User: The target is the Lcl C-terminal domain-containing protein from Pseudoalteromonas.

Target sequence: MKLIKLFSMLSLFISQISMAQTCYDADLVATTPSSRFVQSDNGTVEDQLTGLMWMRCSIGQTYNSTTKACDNEAQQVTWQQALKTAKSTTFADFSDWHLPDYKQLASIVERQCVDPAVNAVLFPNTLAENYWSSTSSIDKADHAWAYAFYSGKNNLKNKNADVYLRLVRFAK

Starting minibinder: SIKKLIKFIDKLIEKQKKIAKKGPAKQKLLAKKAIAILEKMKKILKKAKKDGADEDDRDEFDQLRDDFFDILEEAA

Predicted complex (target, then binder):
Amino acid sequence: MKLIKLFSMLSLFISQISMAQTCYDADLVATTPSSRFVQSDNGTVEDQLTGLMWMRCSIGQTYNSTTKACDNEAQQVTWQQALKTAKSTTFADFSDWHLPDYKQLASIVERQCVDPAVNAVLFPNTLAENYWSSTSSIDKADHAWAYAFYSGKNNLKNKNADVYLRLVRFAK
Amino acid sequence: SIKKLIKFIDKLIEKQKKIAKKGPAKQKLLAKKAIAILEKMKKILKKAKKDGADEDDRDEFDQLRDDFFDILEEAA
């Protein structure tokens, strides 16, 4: 009885600690203000500045238009699997999704937030972890670039690592 | 030792937590980013203590360390 209650309380503490975002966009100029985007009930957002359309949820999650949340657990995959997933994905009646390059992925980093470094209204339930880009390393052939959404910094990851992903398409 | 390095990172985290409580918003933001980076560094060290470090662990730790110094430089 005591052990079961202790495990339940510990699980809740761990979840709360890992999900706490901090933002200073009220005091500092936001880099991804919501007014820059057009949100849709089909689980996409269109970035008016870049002409890109993003999936709101990480791959493995399901967009809930009632709650405006991304339900279920996000997937982590290798770099090759991320590229294959993008190629085979049909979502919101589109089939031209791709793994963002590092410049595209950088464009949705919210520089005034941490843990995760993203506008969580646009991209709910984003993990404060690395997300793959399609950009391979020039200097290390077995590595590709990711963005670390705990800090908003880029990071070089082994292509065999299991990392999260979010897909993008050109809106036109 | 790995234990000593973990304790040192804990001290850095506590220093950054104090900075994150007060002062200008930019300094608070940078302190929070530093904490997020230091927590990831600590996670790698705990894995290394338990299971040994592989090349990917060492590479990621070095990148996080460089990111931490970049944050401190920006805060200066």
């Amino acid at each position: 009885m005591k052990l079961i209650k202790l495990f339940s309380m510990l699980s809740l503490f761990i979840s709360q600690i890992s999900m706490a975002q901090t933002c200073y966009d009220a005091d500092l100029v936001a880099t991804t203000p919501s007014s820059r985007f057009v949100q849709s009930d089909n689980g996409t957002v269109e970035d008016q500045l870049t002409g890109l359309m993003w999936m709101r949820c990480s791959i493995g999650q399901t967009y809930n238009s009632t709650t405006k949340a991304c339900d279920n657990e996000a997937q982590q995959v290798t770099w090759q699997q991320a590229l294959k997933t993008a190629k085979s994905t049909t979502f919101a009646d589109f089939s031209d999704w791709h793994l963002p390059d590092y410049k595209q992925l950088a464009s949705i980093v919210e520089r005034q937030c941490v843990d995760p470094a993203v506008n969580a209204v646009l991209f709910p339930n984003t993990l404060a972890e690395n997300y793959w880009s399609s950009t391979s390393s020039i200097d290390k052939a077995d590595h590709a670039w990711a963005y670390a959404f705990y800090s908003g910094k880029n990071n070089l990851k082994n292509k065999n690592a299991d990392v999260y992903l979010r897909l993008v398409r050109f809106a036109k | 030792s790995i234990k000593k390095l973990i304790k040192f990172i804990d001290k850095l985290i506590e220093k950054q937590k104090k900075i994150a409580k007060k002062g200008p918003a930019k300094q608070k933001l940078l302190a929070k980013k530093a904490i997020a980076i230091l927590e990831k560094m600590k996670k790698i060290l705990k894995k290394a203590k338990k299971d040994g470090a592989d090349e990917d662990d060492r590479d990621e730790f070095d990148q996080l360390r460089d990111d931490f110094f970049d944050i401190l430089e920006e805060a200066a």

Expert: All structures and outcomes here are predicted by a model rather than measured, so real binding may differ.

User: What does K40I/L64P do to the binder?

Expert: Binder K40, in helix 2, hydrogen-bonds to the target's A128 backbone and forms a salt bridge with E129. Both it and L64, in helix 3, rest on target Y150. The predicted effect is strongly negative, so the starting design remains the incumbent. No reliable bound arrangement emerges. Proline probably disrupts helix 3, and isoleucine cannot replace lysine's polar contacts.

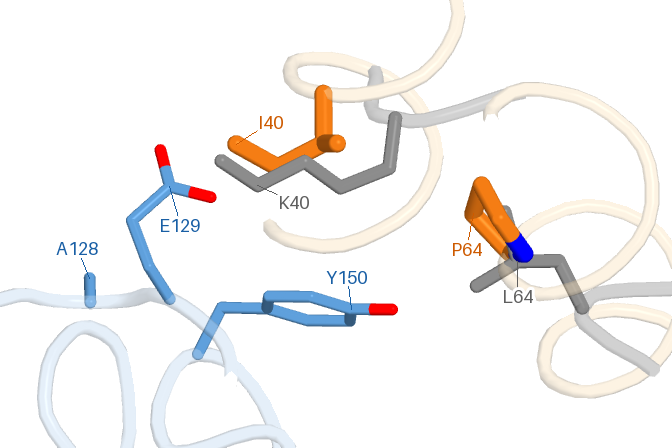
K40I/L64P near target A128, E129 and Y150, with old side chains gray, new ones orange and target residues blue. Each close-up shows one of several predicted models, with close polar atoms joined by dashes; the discussion ignores those that don't recur across predictions.

User: What about K40R/E60D?

Expert: Binder K40 meets target A128, E129 and Y150, while E60 pairs with target K157. This mutant ranks higher and becomes the incumbent. R40 keeps the A128 and Y150 contacts but forms its salt bridge with target D115, and D60 still pairs with K157. Arginine's broader charged group may suit this acidic patch, though either edit could be responsible.

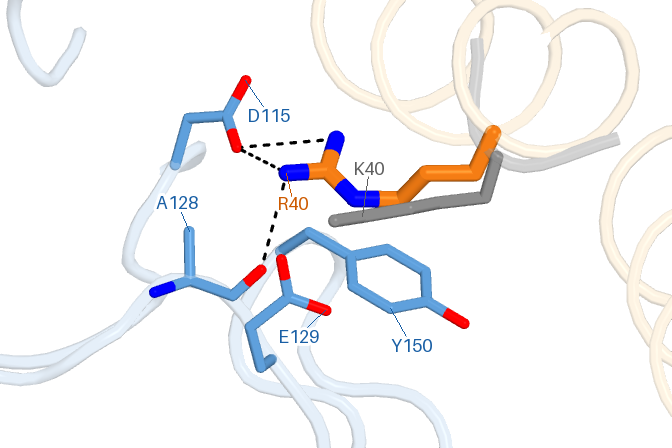
K40R with target D115, A128, E129 and Y150.

User: How does A25W/D67N fare?

Expert: Binder A25 lies against target D27 and L28, and D67 against target K153. The pair is predicted to be harmful and is dropped. W25 touches the same residues as alanine, while N67 adds hydrogen bonds to target N155 and the N154 backbone. The contacts do not explain the decline, although tryptophan may be too bulky here.

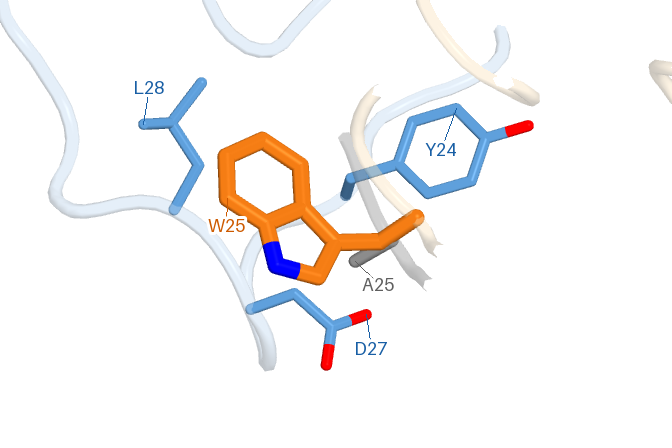
A25W beside target Y24, D27 and L28.

User: And L29K/R40K?

Expert: Binder L29 nestles among target Y24, L28 and Q112, and R40 engages target D115, A128 and Y150. The mutant ranks far lower, leaving the incumbent in place. It cannot be placed on the target with confidence. Since the starting design accommodates K40, the likelier cause is putting a charge into L29's largely hydrophobic site.

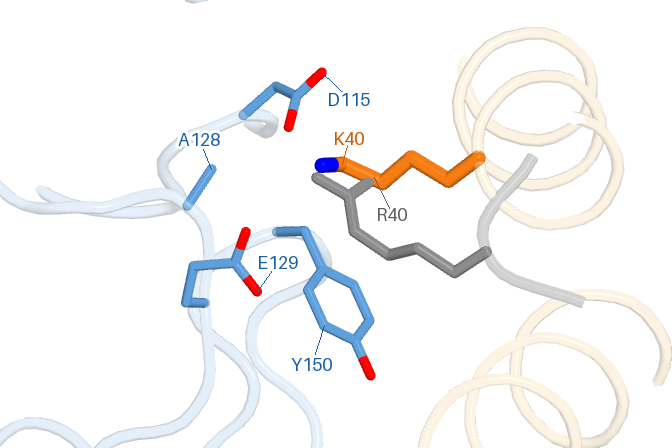
R40K near target D115, A128, E129 and Y150.

User: What happens with R40K/Q63N?

Expert: Binder R40 reaches target D115, A128 and Y150, while Q63 leans on target L156 and hydrogen-bonds to its backbone. These edits are predicted to be very harmful, and neither is kept. K40 pairs with target E129 instead of D115, and the shorter N63 keeps the hydrogen bond but loses the packing. Either change could contribute.

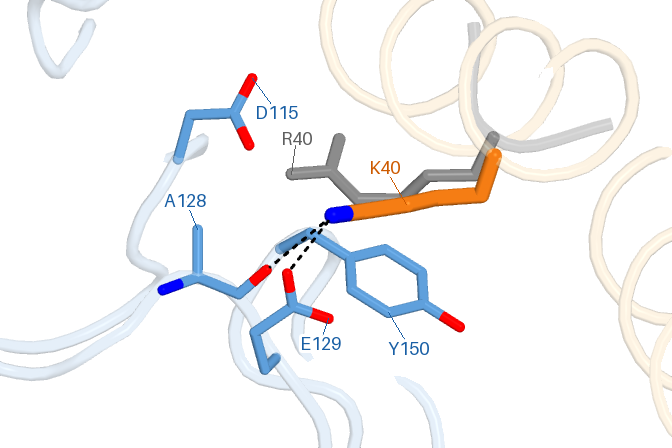
R40K alongside target D115, A128, E129 and Y150.

User: What does A20F/K33T do?

Expert: Binder A20, in helix 1, only grazes target Y24. Binder K33 hydrogen-bonds to the target backbone at R111 and S151 and touches V114. The predicted effect is strongly negative, so the incumbent stands. F20 remains peripheral, and T33 touches V114 and S151 without the hydrogen bonds. Nearby, binder A25 and L29 gain contacts while K32 leaves target T22 and Y24. Threonine is probably too short to replace lysine's backbone bonds.

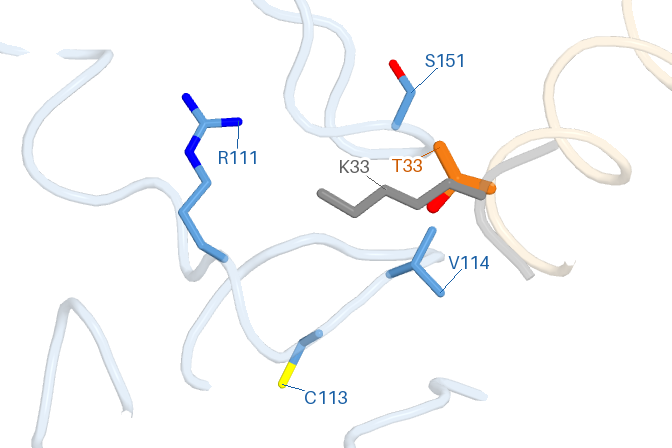
K33T among target R111, C113, V114 and S151.

User: How about K32D/D67Q?

Expert: Binder K32 lies across target T22, Y24 and V114, and D67 touches target K153. The combination is predicted to be helpful and is carried forward. D32 gives up T22 but adds a hydrogen bond to Y24. Q67 retains K153 and hydrogen-bonds to target N155 and the N154 backbone. The new bonds plausibly help, but N67 makes the same ones in a lower-ranking mutant, so those at position 67 guarantee nothing.

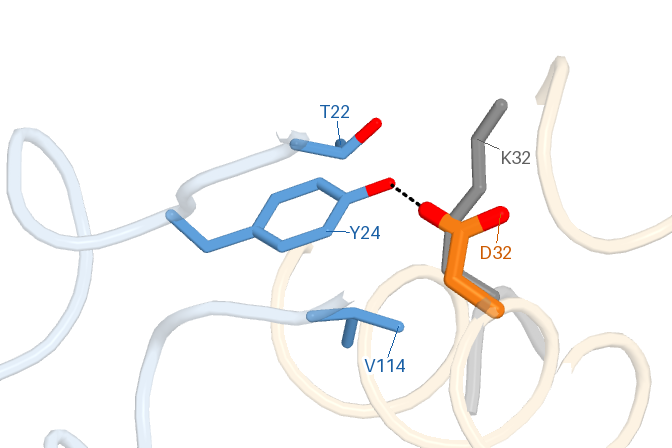
K32D with target T22, Y24 and V114.

User: What does L29K/R40K do on this background?

Expert: Binder L29 still sits among target Y24, L28 and Q112. R40 now pairs with both target D115 and E129, besides contacting A128 and Y150. The mutant ranks far lower and is discarded. Again there is no dependable placement, which suggests that the new hydrogen bonds cannot make up for losing the leucine.

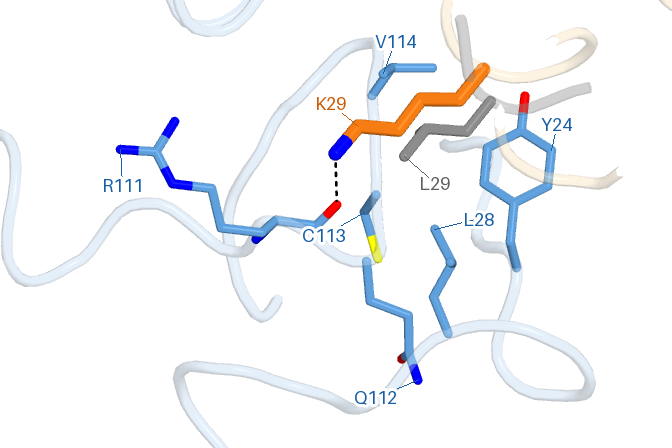
L29K amid target Y24, L28, Q112 and V114.

User: What comes of A36V/D59Q?

Expert: Binder A36 touches target Y150, and D59 forms a salt bridge with target K140. The predicted effect is positive, making this the incumbent. V36 reaches target V114, D115 and S151 as well as Y150, while Q59 hydrogen-bonds to target K140 and H143. Binder K33 loses its bond to S151, and R40 its bridge to D115. Snugger packing at 36, the new bonds at 59, or both may outweigh those losses.

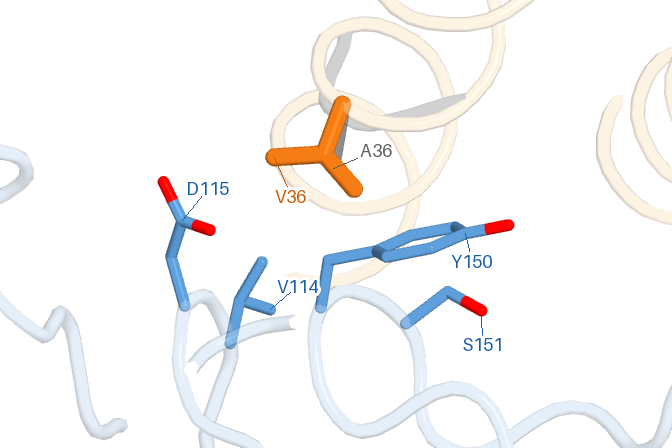
A36V among target V114, D115, Y150 and S151.

User: And K33R/I71A?

Expert: Binder K33 bonds to the target's R111 backbone and touches V114, while I71 rests on target K153. This mutant ranks lower and is set aside. R33 regains the bond to target S151 but brings its positive charge near K153, and A71 makes no lasting contact. Among other shifts, binder R40 swaps target E129 for D115. Charge repulsion or lost packing could explain the decline.

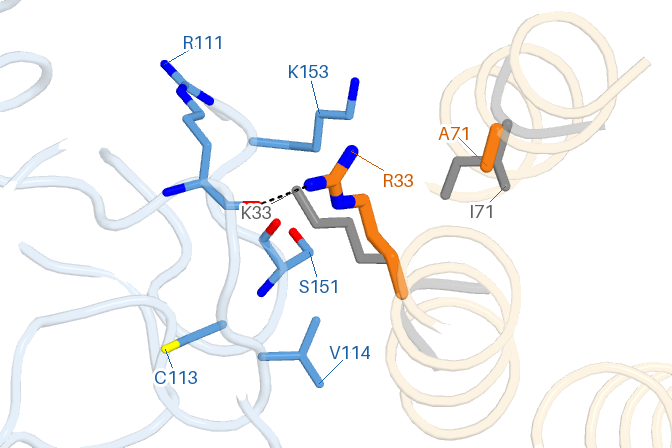
K33R/I71A with target R111, V114, S151 and K153.

User: How does K15V/V36R compare?

Expert: Binder K15, in helix 1, has no stable target contact, whereas V36 fits among target V114, D115, Y150 and S151. The pair is predicted to be very harmful, so the incumbent stays. V15 likewise makes no stable contact. R36 gains a salt bridge to D115 but loses V114 and S151, suggesting that compact packing matters more here than charge pairing. An effect of valine on helix 1 is also possible.

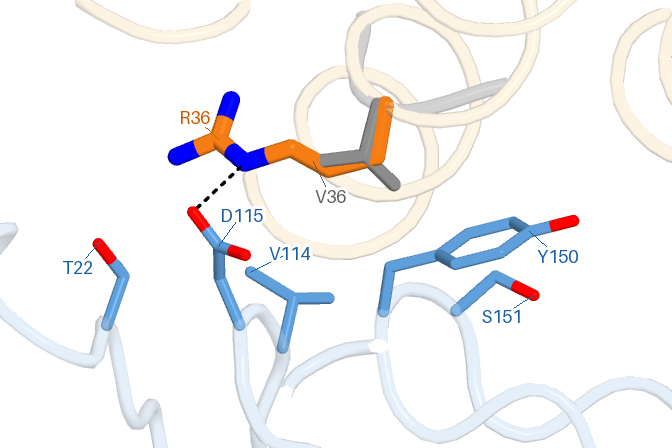
V36R beside target V114, D115, Y150 and S151.

User: What about V36F/D56K?

Expert: Binder V36 occupies that same site by target Y150 and S151, and D56 hydrogen-bonds to target N158. The predicted effect is strongly negative, and both edits are dropped. F36 misses S151, and K56 touches N158 without a hydrogen bond. Binder L29 also loses target L28, and binder L64 loses Y150. The large ring may wedge the surfaces apart, though the charge reversal could matter too.

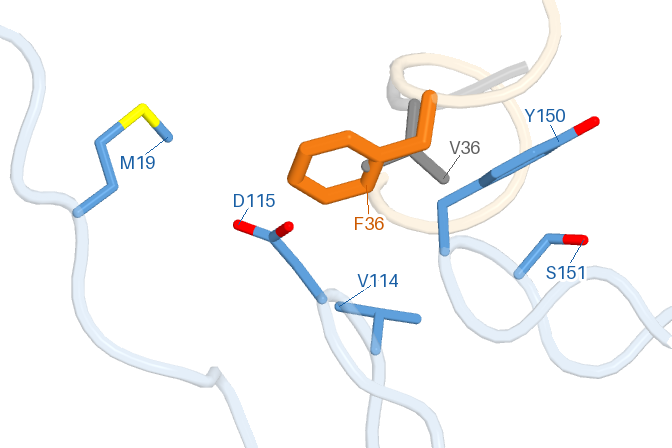
V36F near target V114, D115, Y150 and S151.

User: What is expected of K28Y/Q63M?

Expert: Binder K28 lies against target Y24, and Q63 both touches target L156 and bonds to its backbone. The mutant ranks far lower than the incumbent, which is retained. Y28 still meets Y24, while M63 contacts target N155 and L156 without the hydrogen bond. Taken with Q63N, this suggests that position 63 needs both glutamine's reach and its amide, although neither edit appears alone.

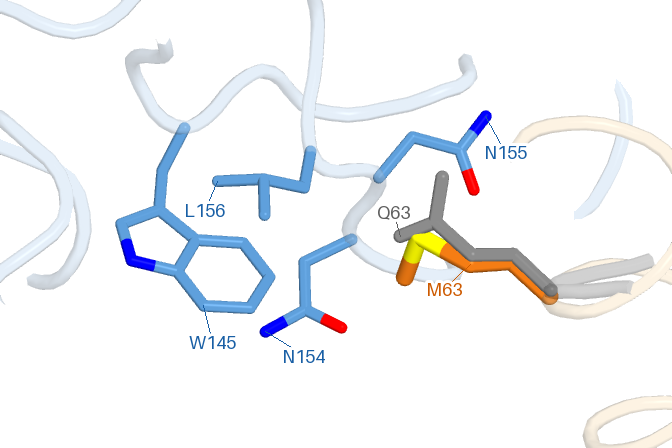
Q63M with target W145, N154, N155 and L156.

User: How does K28A/R40K do?

Expert: Binder K28 touches target Y24, and R40 contacts target E129, Y150 and the A128 backbone. The edits are predicted to be harmful and are not kept. Binder A28 still touches Y24 and bonds to it through its own backbone, and K33 regains target S151. However, K40 loses the hydrogen bond to target A128, which may account for the drop.

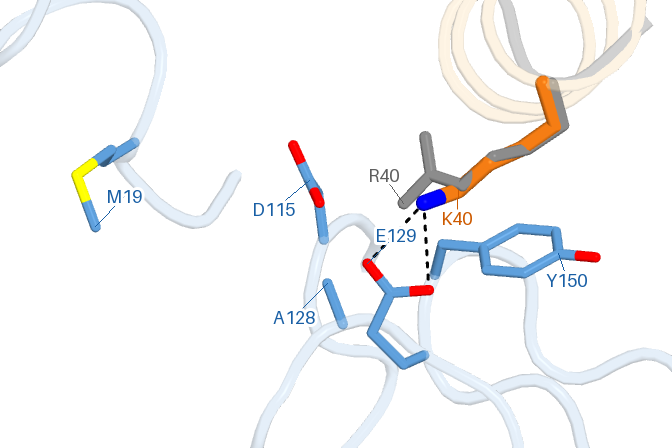
R40K beside target D115, A128, E129 and Y150.

User: And D32K/V36K?

Expert: Binder D32 bonds to target Y24 and touches V114, while V36 sits among target V114, D115, Y150 and S151. The predicted effect is strongly negative, and the incumbent holds. No convincing complex is modelled. Since earlier designs accommodate K32, a long, charged side chain at 36 is the likelier problem.

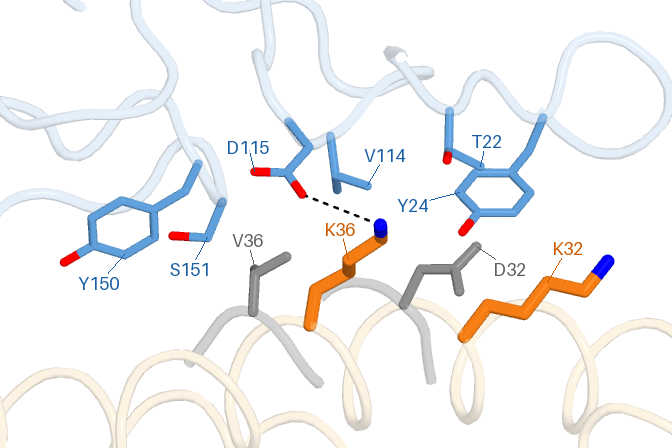
D32K/V36K with target Y24, V114, D115, Y150 and S151.

User: Which design is best overall?

Expert: The incumbent, carrying K32D/A36V/K40R/D59Q/E60D/D67Q, ranks far higher than the start and has a confidently predicted interface.

Its sequence: SIKKLIKFIDKLIEKQKKIAKKGPAKQKLLADKAIVILERMKKILKKAKKDGADEDDRQDFDQLRDQFFDILEEAA

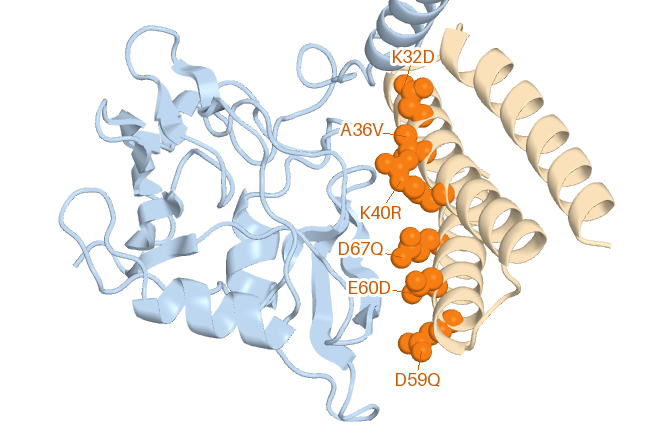
The final complex, with the target pale blue, the binder pale orange and side chains that differ from the start as orange spheres.

User: What does this target want from a binder?

Expert: Because the edits come in pairs, preferences at single positions are inferences. On binder helix 2, the predictions favor leucine at 29 against target Y24 and L28, and a compact hydrophobic valine at 36 between target V114 and Y150. Around these, they favor aspartate at 32 for target Y24, lysine at 33 for the target's R111 backbone, and arginine at 40 for target A128 and its acidic neighbors.

On helix 3, they mainly favor polar side chains: glutamines at 59, 63 and 67 bonding to target K140, H143 and the N154 to L156 strand, and aspartates at 56 and 60 for target N158 and K157. Binder L64 and I71 add hydrophobic packing on target Y150 and K153.

The predictions argue against lysine at 29, bulky or positive residues at 36, threonine or arginine at 33, replacing Q63 with asparagine or methionine, and proline within helix 3.